The target is a nuclear transport factor 2 family protein from Alphaproteobacteria.

Target sequence: MTAFAEIETLMQAYIENLHDGDISKTDQMFLPECDLCCANDDGSYIHMTLEKYKEVIGGRESPKSKGYPVYGHTISIDQSGPNTAFVKIDCAVQPRYFIDYLSLVRTGEGWKIAAKVYYVQRTED

Starting nanobody, numbered sequentially rather than by an antibody scheme: QLQLVESGGGLVQAGGSMRLSCAASRNIPNYITGWHRQAPGKQRELVAKIYEKYANYADSVKGRFTISRDNTKNTVYLQMNSLKVEDTAVYYCAAEFVFYADEYWGQGTQVTVSS

The two are predicted to dock like this:
């Protein structure tokens, strides 16, 4: 399997898990050292560790439990060398829609998300 | 689910100070919390937001207003200094769960700044 095919497989699992909200799958996809952040258009800033992000997921009803469809696709993959990539994704935790920027590294356990910067595009009904 | 109750509003002279409080019905560690205001005949506008140590302010209140949060008391504060007549509005506390579109609003508290 090519690195692009492996990355696409991880990104599909990532998109589906935004829908499912399964913390154990989150642990499998993310490095434990991963940080997440967002700077909203109004200037507010949010920073989370992976542990805080899991707390956030566990504290709310998933899009799946609310009856939403799976939503998302990979916009671009930019790879440098065999073990480093950057991915842009259009995705959702409905009714919110996001652009996610994911920095990926390949470890002995496969490709992992090392950092997430996200943008809240819109909220829909 | 999450209930927000504002207090501390009232009448104050221009140049004065006032502190608003917003008590949450439970622990709010994963919420972006803040204050909005609505003056008569105007749209509701953001005043300040806080998430953990990161605060953000509307340009019209920067340097005069300070938002803070005491997680042990589940309370968000808005310290308003150097008040102007233009600050007269109903002030609403709001909380939004991080990442998700879950929002909660208080009933509002009136702040009236007299000249």

Every structure and effect on binding here is computed, not measured, so treat each as a plausible guess.

## Trial 1: N30Q and Y100H

Is the variant with N30Q and Y100H going to bind the target worse?

Prediction: Yes, worse. In the starting binder, Asn30 in CDR1 hydrogen-bonds to target Lys52 and Glu55, while Tyr100 in CDR3 rests against target Val56, Arg60 and Val93. The variant cannot be placed reliably on the target, and neither change can be blamed alone.

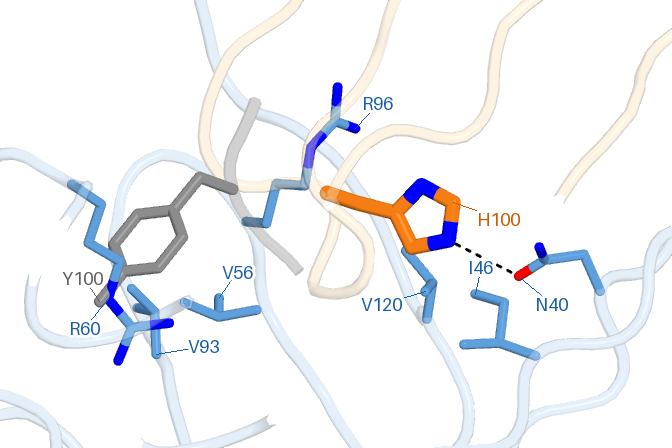
Y100H, with the old side chain in gray, the new one in orange, and target residues including Val56, Arg60 and Val93 in blue. Dashes in these pictures mark polar contacts in a single prediction; some don't hold up in repeat predictions, and the text doesn't count them.

## Trial 2: N30D and Y100R

Do N30D and Y100R make the binder–target association less stable?

Prediction: Yes, it becomes less stable. The same two positions now carry charges, and no dependable binding geometry emerges. An arginine may be unwelcome near target Arg60 and Arg96, though the paired changes leave that uncertain.

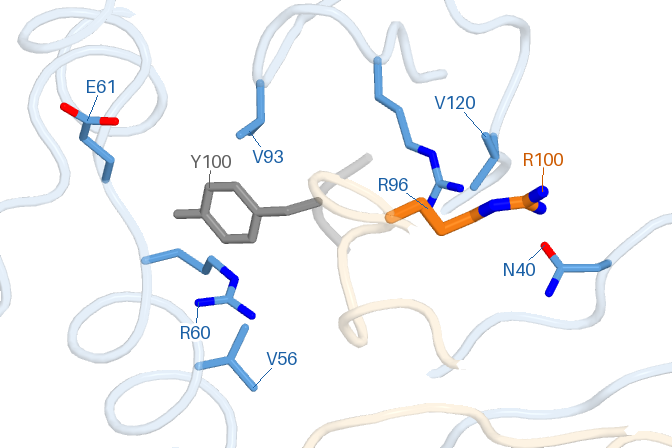
Y100R laid onto the earlier design's pose, near target Val56, Arg60, Glu61 and Arg96.

## Trial 3: Y51W

Is Y51W something I'd regret ordering, binding-wise?

Prediction: No, it improves binding greatly. Tyr51 in the binder's CDR2 touches only target Ile46. Tryptophan keeps that contact, reaches target Lys52 and hydrogen-bonds to the backbone of target His47. Its larger ring system and NH donor seem well suited to this strand. This becomes the best design so far.

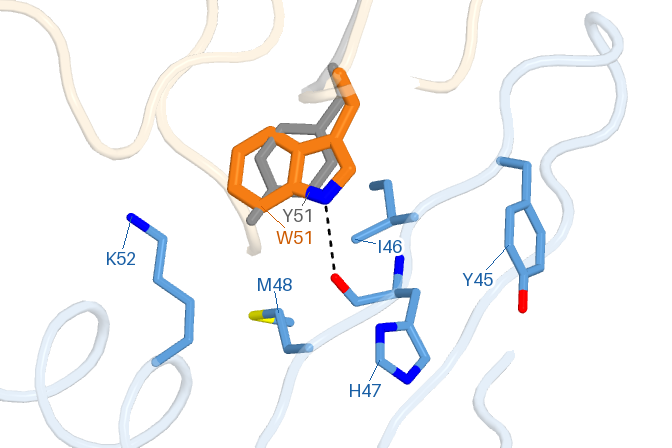
Y51W beside target Ile46, His47 and Lys52.

## Trial 4: Y31W

What's the verdict on Y31W: a help, a hindrance, or neither for binding?

Prediction: Neither, really. Tyr31 in CDR1 hydrogen-bonds to target Arg60, whereas tryptophan leans against it. One interaction apparently makes up for the other, and the binder keeps Tyr31.

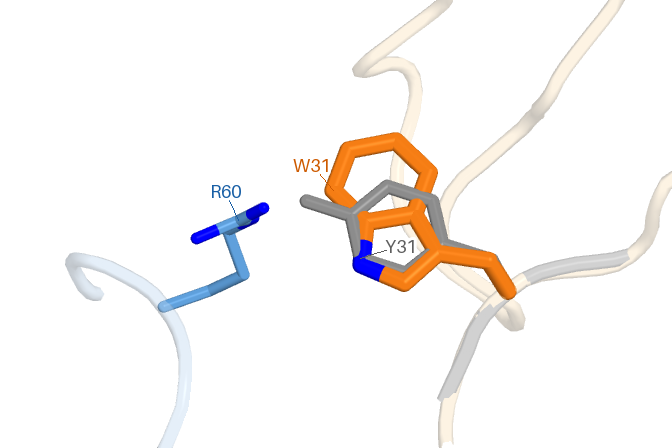
Y31W beside target Arg60.

## Trial 5: W51F

Does the W51F variant lose affinity for the target?

Prediction: Yes, a great deal. Phenylalanine still meets target Ile46 but gives up the Lys52 contact and the bond to the His47 backbone. A new salt bridge from binder Glu52 to target Lys52 does not rescue it. An aromatic ring alone seems insufficient, so Trp51 stays.

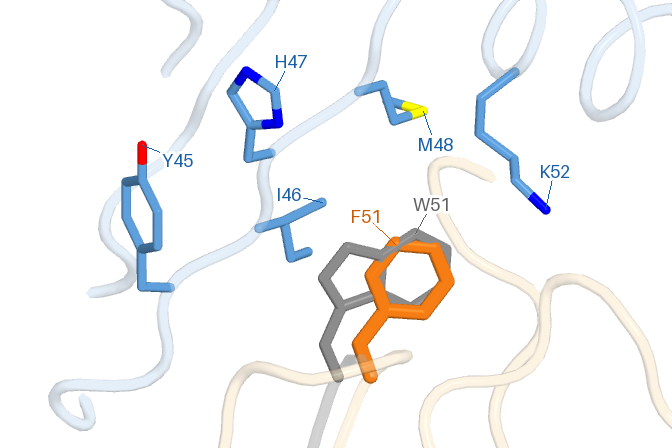
W51F beside target Ile46, His47 and Lys52.

## Trial 6: D102Q

Does D102Q give better affinity than the best design so far has?

Prediction: No, poorer affinity. Asp102 in CDR3 forms a salt bridge with target Arg60. Glutamine touches and hydrogen-bonds to that arginine but offers no opposite charge, which probably matters. Binder Tyr31 also loses its bond to the same residue.

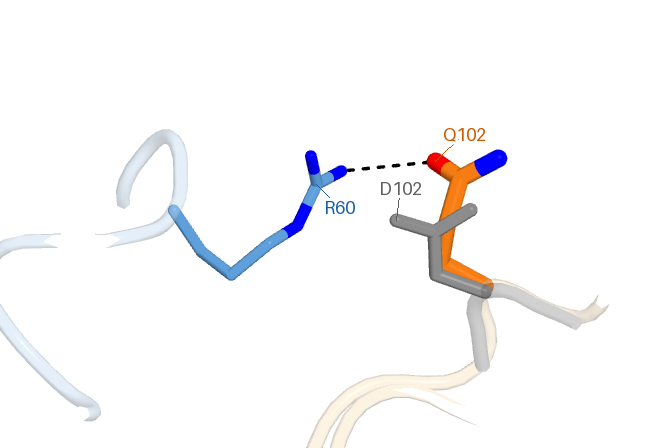
D102Q beside target Arg60.

## Trial 7: A101Y

Is the A101Y variant going to bind worse?

Prediction: No, about equally. Ala101 in CDR3 touches target Pro95, and tyrosine extends to target Arg96 and Thr123 as well. Other contacts come and go, with binder Ile32 leaving target Ile46. The extra bulk brings no clear benefit, so alanine stays.

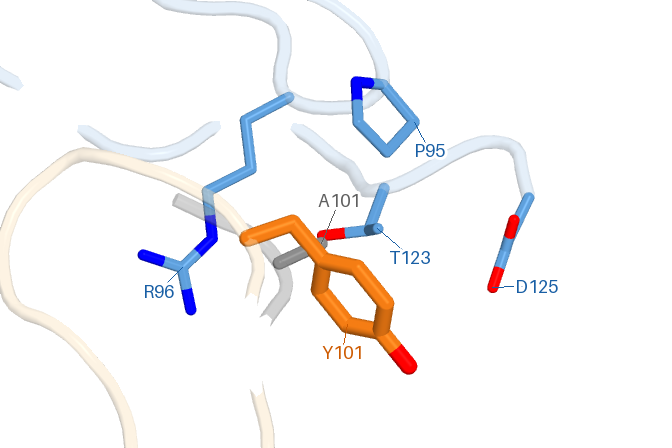
A101Y near target Pro95, Arg96 and Thr123.

## Trial 8: K49E

Does K49E make the association less stable?

Prediction: Yes, far less stable. Lys49 in CDR2 forms a salt bridge with Asp42 in a target loop. Glutamate would set two negative charges side by side. Repulsion is a likely cause, although the variant's modelled placement is too uncertain to show it.

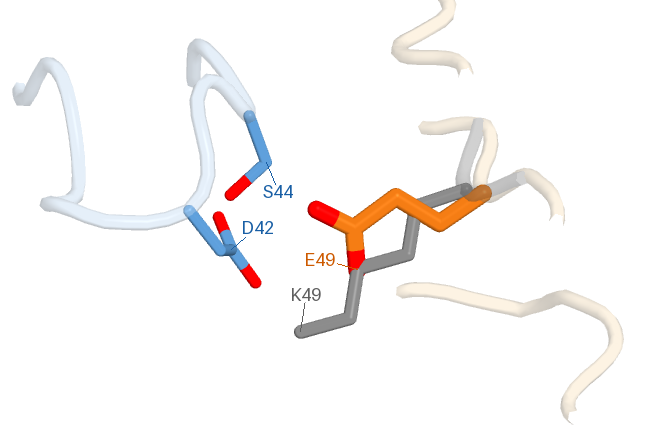
K49E laid onto the earlier design's pose, near target Asp42 and Ser44.

## Trial 9: W51Y and Y100H

Would I regret ordering W51Y together with Y100H?

Prediction: Probably; binding gets much worse. The binder gives up the tryptophan that bonds to target His47 and the tyrosine that covers target Val56, Arg60 and Val93. No trustworthy complex results. Undoing trial 3 plausibly costs a lot, while the share due to Y100H is unknown.

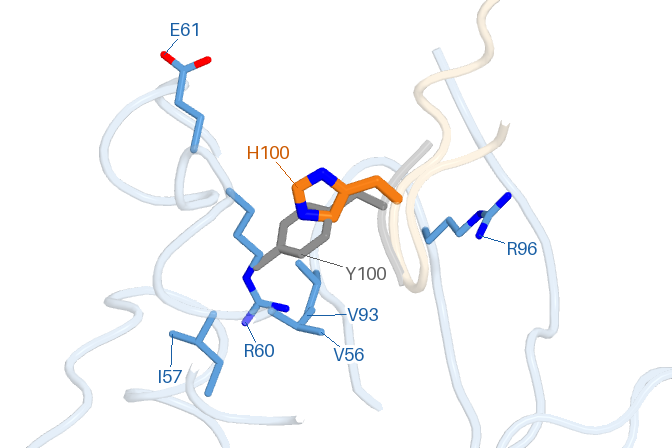
Y100H near target Val56, Arg60, Val93 and Arg96.

## Trial 10: E52R

Is E52R a help, a hindrance, or neither for binding?

Prediction: A major hindrance. Glu52 in the binder's CDR2 only grazes target His47 and Lys52, and the variant has no reliable placement to inspect. Charges act at a distance, however, so an arginine could be repelled by that lysine.

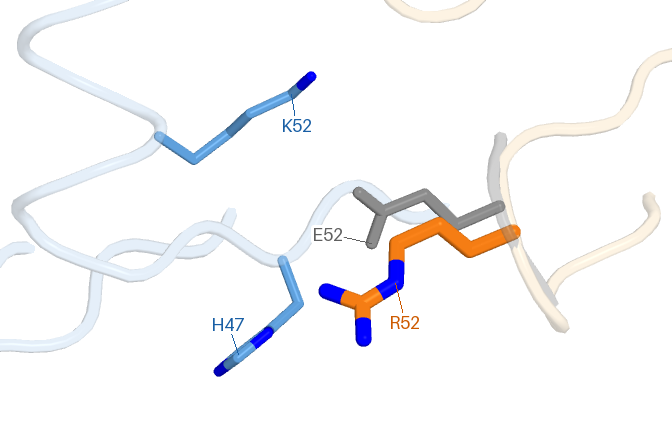
E52R laid onto the earlier design's pose, near target His47 and Lys52.

## Trial 11: N30R

Does the N30R variant lose affinity?

Prediction: Yes, much affinity is lost. Binder Asn30 hydrogen-bonds to Lys52 and touches Val56 on the target helix. Arginine trades both for a contact with target Gly59, and binder Tyr31 loses its bond to target Arg60. A short, neutral side chain seems to fit this spot better.

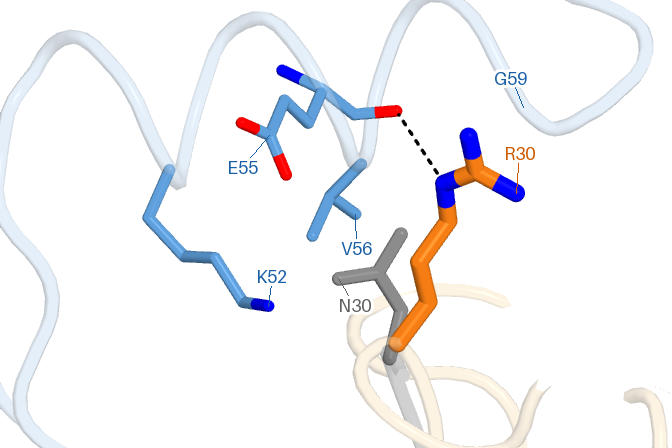
N30R beside target Lys52, Glu55, Val56 and Gly59.

## Trial 12: E52N

Does E52N offer better affinity than the best design so far?

Prediction: No, far poorer affinity. Asparagine just brushes target His47 and loses glutamate's faint contact with target Lys52, while the bond from binder Tyr31 to target Arg60 disappears. These contacts hardly explain so large a drop. Together with E52R, the result suggests that the negative charge matters.

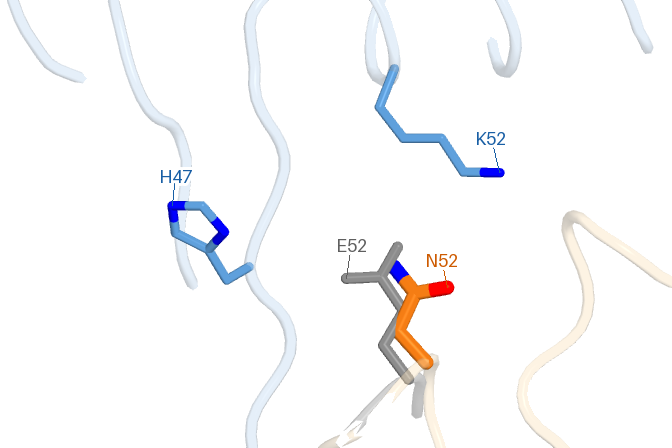
E52N near target His47 and Lys52.

## Trial 13: P29S and F99L

Is the variant with P29S and F99L going to bind worse?

Prediction: No, better. In CDR1, Ser29 keeps proline's backbone hydrogen bond to target Lys52. In CDR3, Leu99 keeps phenylalanine's contacts with target Tyr53, Phe98 and Tyr118 and adds Met48 and Val56. Leucine may fit this hydrophobic pocket more snugly, but neither change is tested alone. Both join the best design so far.

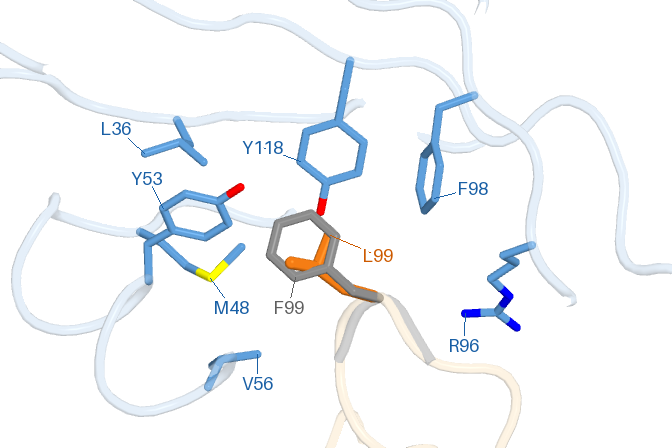
F99L among target Met48, Tyr53, Val56, Phe98 and Tyr118.

## Trial 14: N56T

Does N56T make the association less stable?

Prediction: No, stability is about the same. Asn56 in CDR2 hydrogen-bonds to the backbone of target Asp42, and threonine bonds to that of Gly43 instead. Both lie against target Gly43 and Ser44, so either small polar residue seems to serve. The binder retains Asn56.

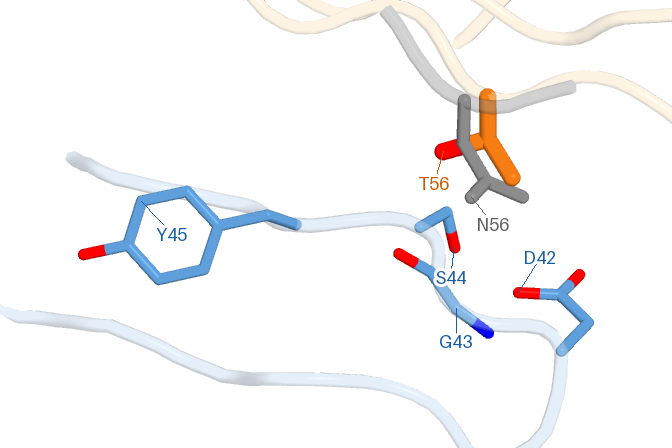
N56T beside target Asp42, Gly43 and Ser44.

## Trial 15: F97Y

Is F97Y a change I'd regret ordering?

Prediction: No, it improves binding. Tyrosine at this CDR3 position preserves the ring's contacts with target Val56, Gly59 and Arg60, and adds a hydrogen bond to the Val56 backbone. The new hydroxyl is the likely reason, though binder Lys49 also settles against target Asp42 and Ser44. F97Y is carried forward.

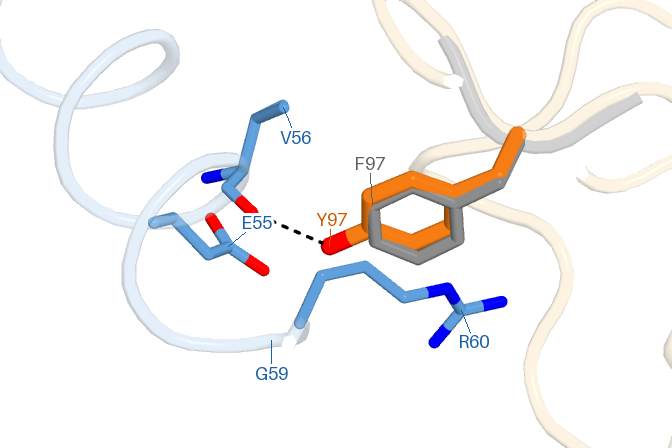
F97Y against target Val56, Gly59 and Arg60.

## Trial 16: K49Y

What's the verdict on K49Y for binding: a help, a hindrance, or neither?

Prediction: A hindrance. Tyrosine touches target Asp42 and Ser44, as lysine does, but cannot form the salt bridge. Like K49E, this points to positive charge as the useful feature here.

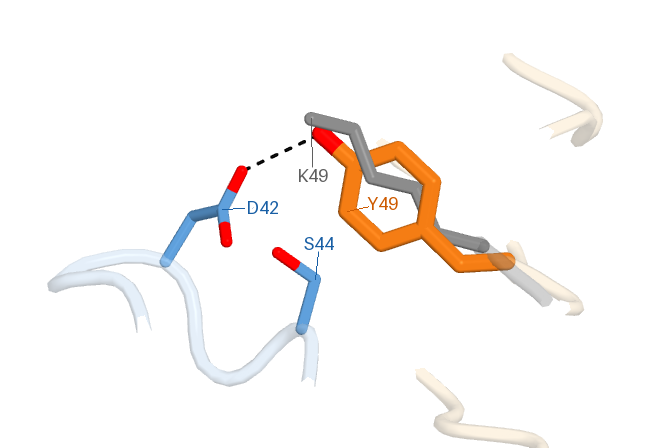
K49Y beside target Asp42 and Ser44.

## Trial 17: Y97V

Does the Y97V variant lose affinity for the target?

Prediction: Yes, affinity is lost. Valine reaches only target Arg60, giving up Val56, Gly59 and the backbone hydrogen bond, presumably because it is too short and has no hydroxyl. Binder Tyr31 also loses its bond to target Arg60, and binder Leu99 parts from target Phe98. Tyr97 stays.

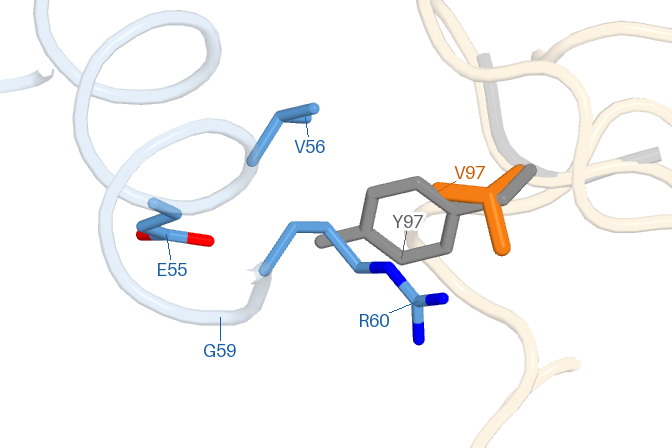
Y97V near target Val56, Gly59 and Arg60.

## The best design and what this target wants

The best design overall comes from trial 15. It carries P29S, Y51W, F97Y and F99L, and is predicted to bind far better than the start, with a confidently modelled interface.

Final sequence: QLQLVESGGGLVQAGGSMRLSCAASRNISNYITGWHRQAPGKQRELVAKIWEKYANYADSVKGRFTISRDNTKNTVYLQMNSLKVEDTAVYYCAAEYVLYADEYWGQGTQVTVSS

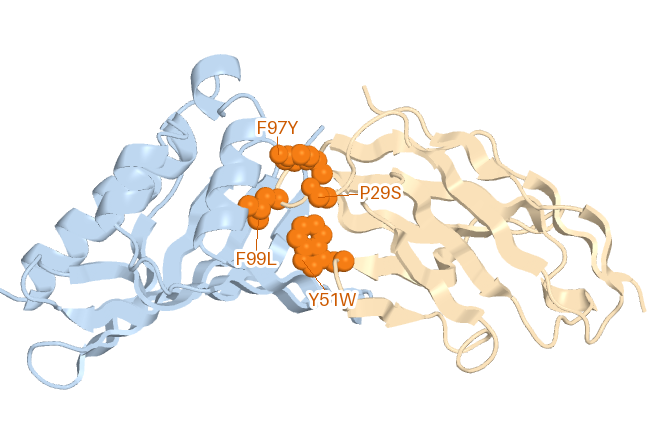
The whole final complex, with the target in pale blue, the binder in pale orange and the side chains that differ from the start as orange spheres.

The predictions favor aromatic side chains that both cover the target's surface and hydrogen-bond to its backbone. Binder Trp51 does this along the target strand at Ile46 and His47, and binder Tyr97 does it on the target helix at Val56. Binder position 99 suits a hydrophobic residue, with leucine favored when paired with Ser29. Binder Tyr100 is sensible to keep, though it is only ever replaced alongside another change.

They also favor complementary charges: binder Lys49 against target Asp42, binder Asp102 against target Arg60, and binder Glu52 near target Lys52, despite little direct contact. Binder position 30 does best with its short, neutral asparagine, while positions 31, 56 and 101 each tolerate the one alternative tried.

For predicted binding, avoid removing or reversing those three charges, putting arginine at position 30, or using side chains at 51 and 97 that give up the bonds to the target's backbone.